Biochemist: The target is a KfrA N-terminal DNA-binding domain-containing protein from an unclassified Microbacterium.

Target sequence: MSIKPAAVSDDVFERVLAAIEVMAGSATLRRTKREIEKVAGLAHATVARAFAQDLREPTRYAINERFNALQGETGGLSAEGVEERNKDEQLEQGKERIKVLEGERAVHLQTIYALWLASQPDQSAAPIVRIKRPRSPNLQ

Starting nanobody, numbered sequentially: QVQLQESGGGLVQPGGSLRLSCAASGDDFVIIRMGWYRQSPGKQRELVATIGILGTTKHVYSVKGRFTISRENAKNAWYLQMNSLKPEDTGVYYCHAKLLKGGDSWGQGTQVTVSS

Backbone model:
Amino acid sequence: MSIKPAAVSDDVFERVLAAIEVMAGSATLRRTKREIEKVAGLAHATVARAFAQDLREPTRYAINERFNALQGETGGLSAEGVEERNKDEQLEQGKERIKVLEGERAVHLQTIYALWLASQPDQSAAPIVRIKRPRSPNLQ
Amino acid sequence: QVQLQESGGGLVQPGGSLRLSCAASGDDFVIIRMGWYRQSPGKQRELVATIGILGTTKHVYSVKGRFTISRENAKNAWYLQMNSLKPEDTGVYYCHAKLLKGGDSWGQGTQVTVSS
Repeated sequence: MSIKPAAVSDDVFERVLAAIEVMAGSATLRRTKREIEKVAGLAHATVARAFAQDLREPTRYAINERFNALQGETGGLSAEGVEERNKDEQLEQGKERIKVLEGERAVHLQTIYALWLASQPDQSAAPIVRIKRPRSPNLQ
Repeated sequence: QVQLQESGGGLVQPGGSLRLSCAASGDDFVIIRMGWYRQSPGKQRELVATIGILGTTKHVYSVKGRFTISRENAKNAWYLQMNSLKPEDTGVYYCHAKLLKGGDSWGQGTQVTVSS
């Protein structure tokens, strides 16, 4: 004989659902089942049983579906945490773009310098870098 | 803490109608289920109607078809429309709220008397 977990009350499902809605409207609350426990004031085991029961025998509350939609691709971060992550990613992309543009500028400057030297009267007795240190060429 | 305030009770003739209102006020609360209970003299408080977070209503059989619970979530208010009132509906009506973190909040009660 297998032992089934005790059935979770409608009260517990209603509290879990309300917690999910509170978290959806909050910029600061993390989007995790742990946060549901805190917001609803429910024990970890109680919340775990509610999600397990809803998964095995889907209820009208649909808490698994609703929680998965709440969490989405956040990884459990709050709305503020997602925004901060996105800002950091944009900053990193900007830094990489600046590095690329700086590299392109360096190549352009070296090309202009080389063309300028080639257009000068014959002064080939001195190597190209002997008087000045031009930037290293990025010939790519 | 949540405070509940009922209104709309009174004296009415059999077959008449009343509308009870409940407004919730206070800081930092979330109501997950709203309801109405009543208590007749010498009896225990009994459920009349509830409305849950998904909008599902339940009514005790003796009032089904005559009473309708409704809500305005934006106002933290709920209502009991009582039609076709009978003398046996006489009693003190209490609004009730079930809170997100557990626990119950109750109003002070409003008297409804159905008598000719």

Structural biologist: All structures and binding effects here are computed estimates, untested by experiment.

Biochemist: Does the binder's Leu54→Ala with Leu100→Phe strengthen, weaken or preserve binding?

Structural biologist: Weakens it greatly, by this estimate. Leu54 in CDR2 rests against target Leu17 and Tyr61, while Leu100 in CDR3 nestles among target Arg15, Ala18, Ala19 and Ala40. The candidate has no reliable pose. Lost packing at 54 or crowding at 100 could be responsible.

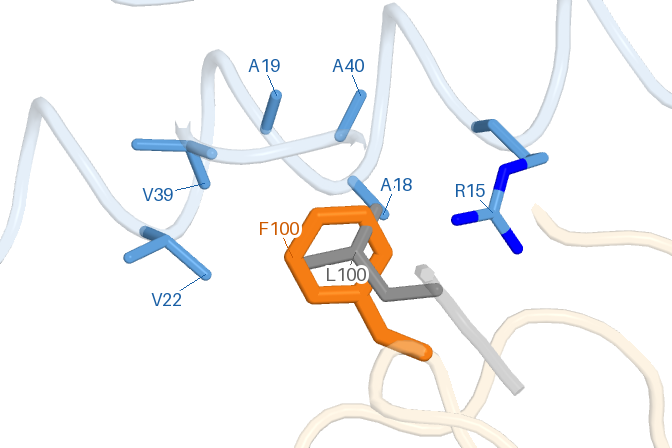
Leu100→Phe near target Arg15, Ala18, Ala19 and Ala40, with the old side chain gray, the new one orange and target residues blue. Throughout, dashed lines are the polar contacts of just the one model drawn; the description keeps to bonds found in a majority of the models.

Biochemist: Any binding benefit from Leu99→Asn with Leu100→Tyr?

Structural biologist: None. They're a large predicted liability. Binder Leu99 only grazes target Arg15, so I suspect the ring at 100 fits poorly against the target's alanines. Without a dependable pose, I can't separate the replacements.

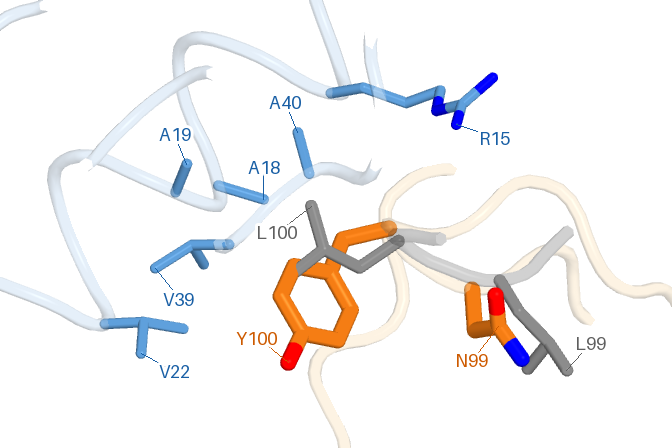
Leu99→Asn and Leu100→Tyr near target Arg15, Ala18 and Ala19.

Biochemist: Is Ile32→Leu with Leu54→Ile bad news for binding?

Structural biologist: No, neither good nor bad in the model. In CDR1, Leu32 keeps isoleucine's contact with target Arg15 but loses Glu14. Ile54 retains target Tyr61 and trades Leu17 for Arg60. CDR3 also sheds some contacts, yet these similar hydrophobic side chains seem tolerated. The starting design remains the current lead.

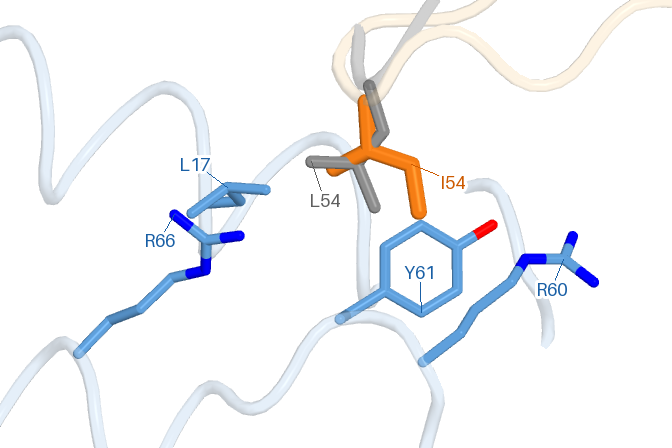
Leu54→Ile near target Leu17, Arg60 and Tyr61.

Biochemist: Could Leu54→Asn give the binder a tighter hold?

Structural biologist: No, a much looser predicted hold, with no convincing pose. Asparagine is about leucine's size but polar, which suggests that the patch around target Leu17 and Tyr61 needs a hydrophobic partner.

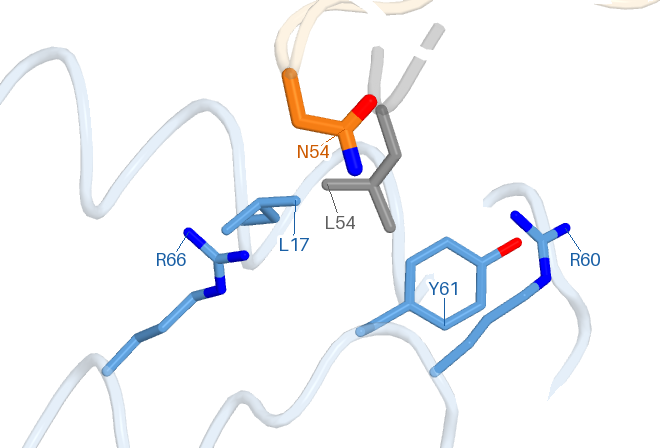
Leu54→Asn near target Leu17 and Tyr61.

Biochemist: Is Ile32→Lys with Leu54→Arg enhancing, neutral or detrimental for affinity?

Structural biologist: Severely detrimental, as computed, and the binder finds no clear placement. Both replacements turn hydrophobic contacts into positive charges. Lys32 might be repelled by target Arg15, or Arg54 by target Arg60.

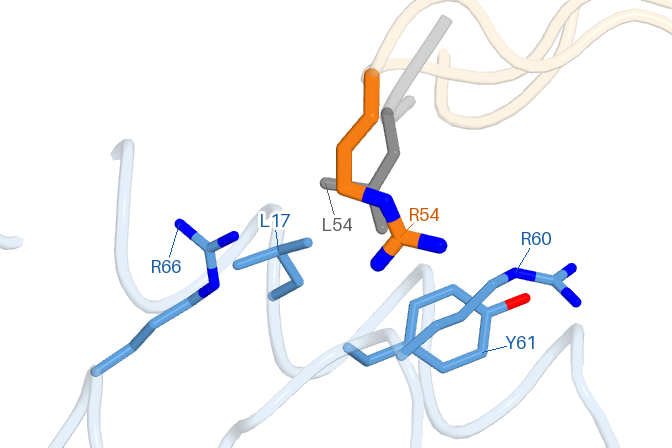
Leu54→Arg, overlaid on the earlier pose, near target Leu17, Arg60 and Tyr61.

Biochemist: What's the binding outcome of Ile32→Thr with Lys101→Gly?

Structural biologist: A predicted improvement, making this the current lead. Thr32, smaller but still β-branched, keeps contact with target Glu14 and Arg15. In CDR3, Gly101 gives up Lys101's backbone hydrogen bond to Arg15 and only brushes that area. Binder Leu100 gains target Val39, while binder Arg33 loses its salt bridge to target Asp11. These mixed changes don't clearly explain the gain.

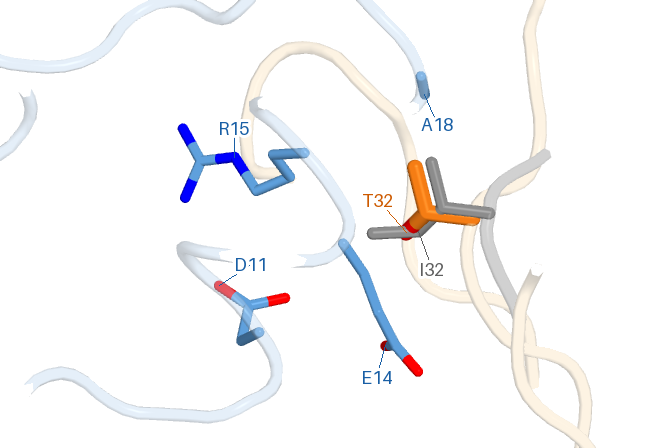
Ile32→Thr near target Glu14 and Arg15.

Biochemist: On that lead, does Arg33→His with Thr56→Glu strengthen, weaken or preserve binding?

Structural biologist: Weakens it sharply, by this estimate. Arg33 in CDR1 forms a salt bridge with target Glu14, which a shorter, mostly neutral histidine probably can't replace. Thr56 in CDR2 merely skims target Arg60. I suspect the lost charge, but the replacements come together and yield no trustworthy pose.

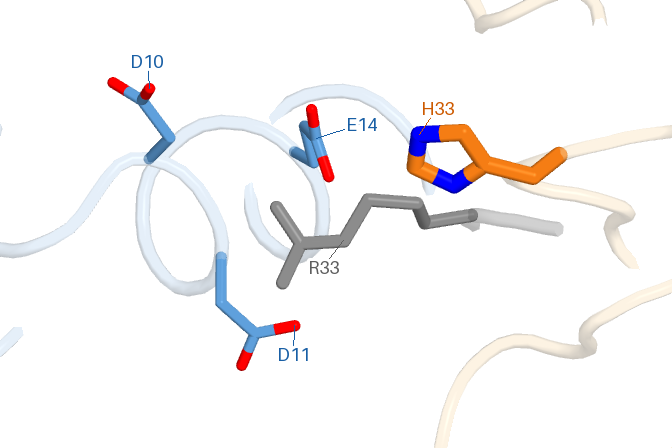
Arg33→His near target Asp10, Asp11 and Glu14.

Biochemist: Any binding benefit from Gly103→Ser?

Structural biologist: No benefit and no harm predicted. Neither residue at this CDR3 position makes lasting contact with the target, so the current lead stays.

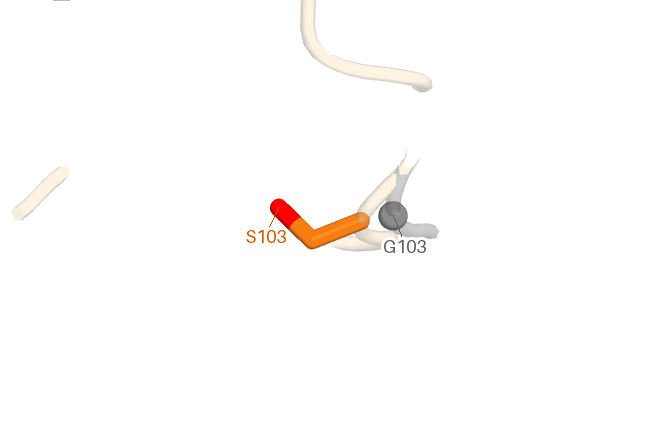
Gly103→Ser, with no target residue close enough to draw.

Biochemist: Is Leu100→Trp bad news for binding?

Structural biologist: Yes, very bad news in the model, with no credible pose. Leucine sits among target Arg15, Ala18, Ala19, Val39 and Ala40, and tryptophan is probably too bulky there. That fits the earlier phenylalanine and tyrosine candidates, and this time the replacement stands alone.

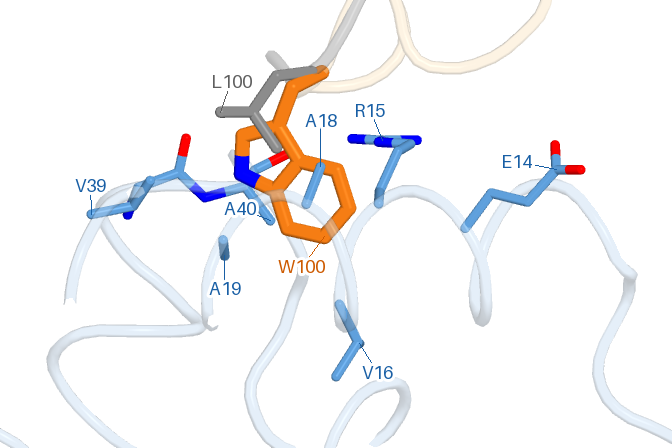
Leu100→Trp, overlaid on the earlier pose, near target Arg15, Ala18, Ala19 and Ala40.

Biochemist: Could Leu100→Ile give a tighter hold?

Structural biologist: Yes, a tighter predicted hold, and it becomes the current lead. Ile100 keeps the backbone hydrogen bond to target Arg15 and the packing against Ala18, Ala19 and Ala40, though it no longer packs against Arg15 or Val39. Binder Val30 in CDR1 now meets target Val22. Branching closer to the backbone may let the loops settle more snugly.

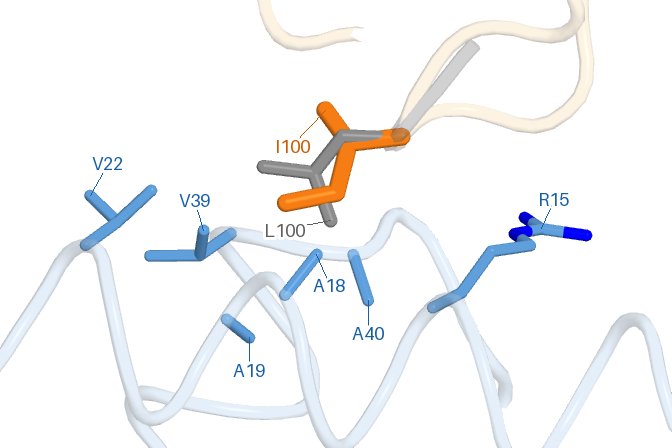
Leu100→Ile near target Ala18, Ala19, Val22 and Ala40.

Biochemist: How would you classify Ile53→Val: enhancing, neutral or detrimental?

Structural biologist: Detrimental, as computed, so Ile53 stays. This CDR2 residue lies across target Glu14, Leu17 and Ala18. Valine, one carbon shorter, misses Ala18, so isoleucine's reach appears to matter.

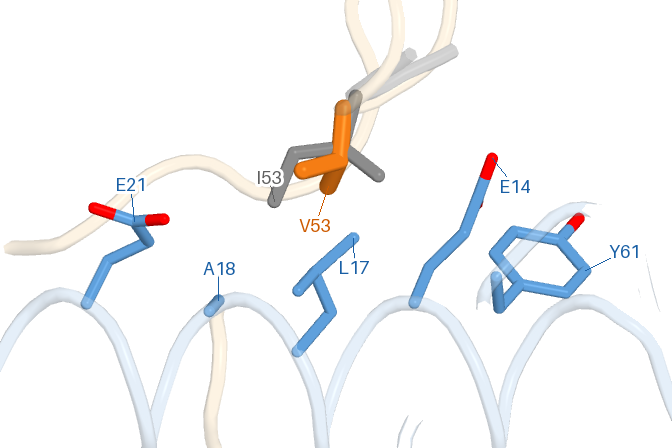
Ile53→Val near target Glu14, Leu17 and Ala18.

Biochemist: What's the binding outcome of Gly52→Asn with Gly101→Gln?

Structural biologist: A modeled improvement, and the current lead now carries both. In CDR2, Gly52 hardly reaches target Glu14, whereas Asn52 packs against it and forms a hydrogen bond. Gln101 keeps the backbone hydrogen bond to target Arg15 that Gly101 has regained by now, and adds bonds to the backbone of target Lys38 and Val39. Binder Ile100 loses target Ala40. Either amide, or both, could supply the gain.

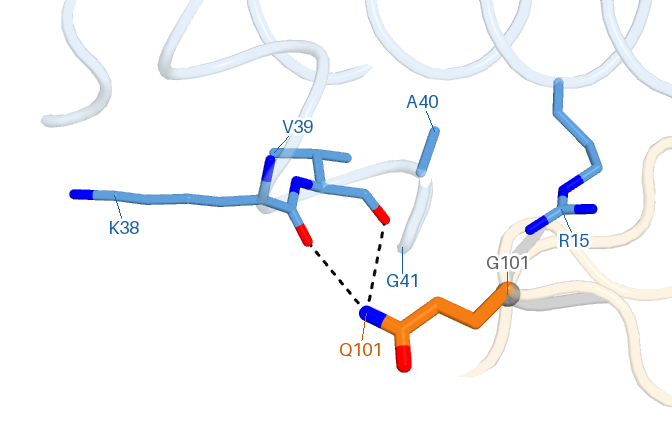
Gly101→Gln near target Arg15, Lys38 and Val39.

Biochemist: Does Gly103→Ser with Asp104→Ser strengthen, weaken or preserve binding?

Structural biologist: Preserves it, by this estimate. Neither CDR3 position steadily engages the target, before or after. Binder Ile100 recovers target Ala40 without evident benefit, and the current lead is unchanged.

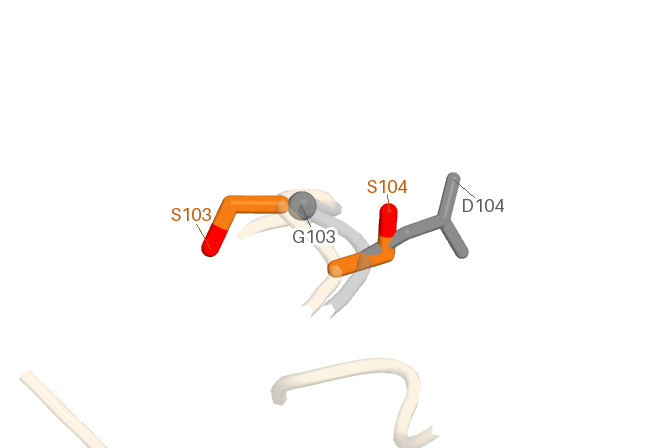
Gly103→Ser and Asp104→Ser, with no target residue close enough to draw.

Biochemist: Any binding benefit from Leu54→Trp with Ile100→Pro?

Structural biologist: None. The predicted penalty is large, and no pose is reliable. Tryptophan may overfill Leu54's place against target Leu17, Arg60 and Tyr61. Proline may distort the loop where Ile100 meets target Ala18 and Ala19 and bonds through its backbone to Arg15.

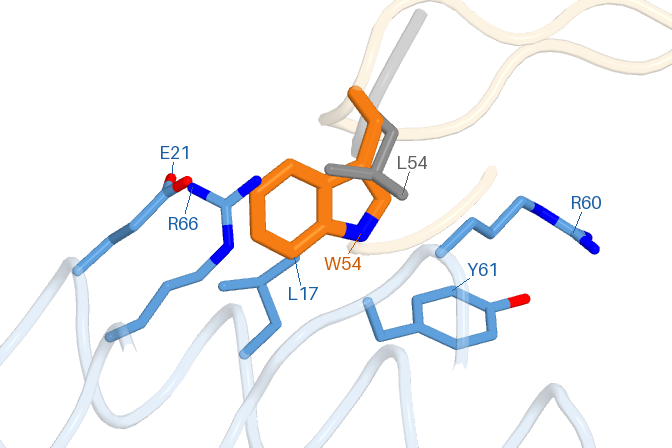
Leu54→Trp, overlaid on the earlier pose, near target Leu17, Arg60 and Tyr61.

Biochemist: Is Thr32→Asn with Gly102→Lys bad news for binding?

Structural biologist: Yes, the prediction is much worse, without a settled pose. Asparagine may not reproduce Thr32's packing against target Glu14 and Arg15. Gly102 in CDR3 just grazes that arginine, so lysine could add repulsion or restrict the loop. Neither cause is isolated.

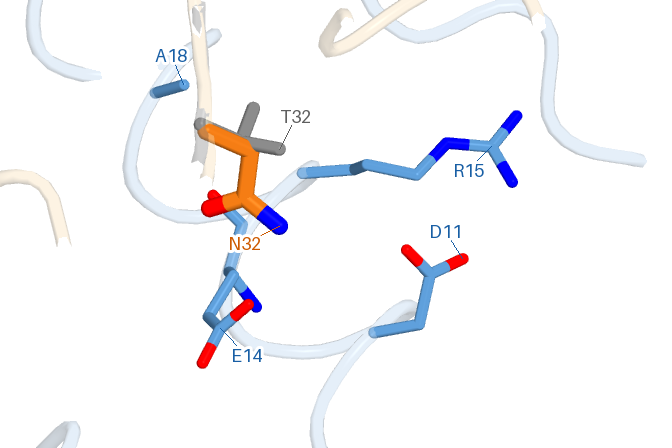
Thr32→Asn, overlaid on the earlier pose, near target Glu14 and Arg15.

Biochemist: Which design comes out best overall?

Structural biologist: The one carrying Ile32→Thr, Gly52→Asn, Leu100→Ile and Lys101→Gln. It has a confidently modeled interface and is predicted to bind far better than the start.

Its sequence: QVQLQESGGGLVQPGGSLRLSCAASGDDFVITRMGWYRQSPGKQRELVATINILGTTKHVYSVKGRFTISRENAKNAWYLQMNSLKPEDTGVYYCHAKLIQGGDSWGQGTQVTVSS

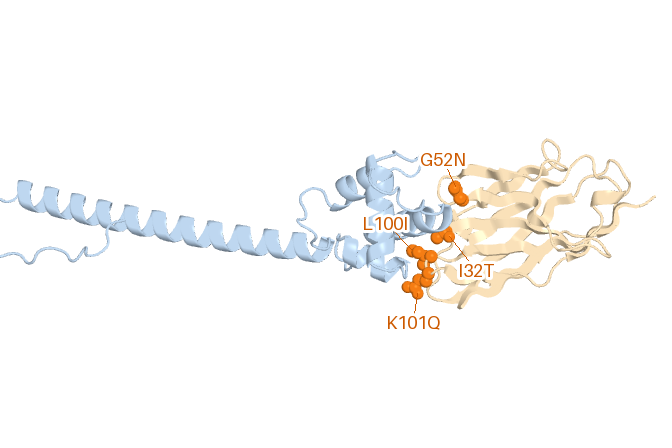
The final complex, with the target pale blue, the binder pale orange and side chains that differ from the start as orange spheres.

Biochemist: What does this target want from a binder?

Structural biologist: The predictions favor medium-sized aliphatic side chains along the target helix bearing Leu17, Ala18 and Ala19. That means isoleucine at binder positions 53 and 100, and leucine or perhaps isoleucine at 54, beside target Tyr61. Binder Val30 adds packing against target Val22, and compact Thr32 fits against target Glu14 and Arg15.

Polar contacts complete the favored interface. Binder Arg33 and Lys98 form salt bridges with target Glu14 and Asp11, respectively. The amides of binder Asn52 and Gln101 reach target Glu14 and the Lys38–Val39 backbone, while the binder backbone at 100 and 101 holds target Arg15. Binder positions 103 and 104 tolerate serine.

The predictions argue against aromatic bulk at 100, a polar residue at 54 and shortening Ile53. On weaker evidence from paired replacements, they also discourage removing Arg33, putting proline at 100, making 54 much smaller or larger, and adding positive charge near target Arg15 or Arg60.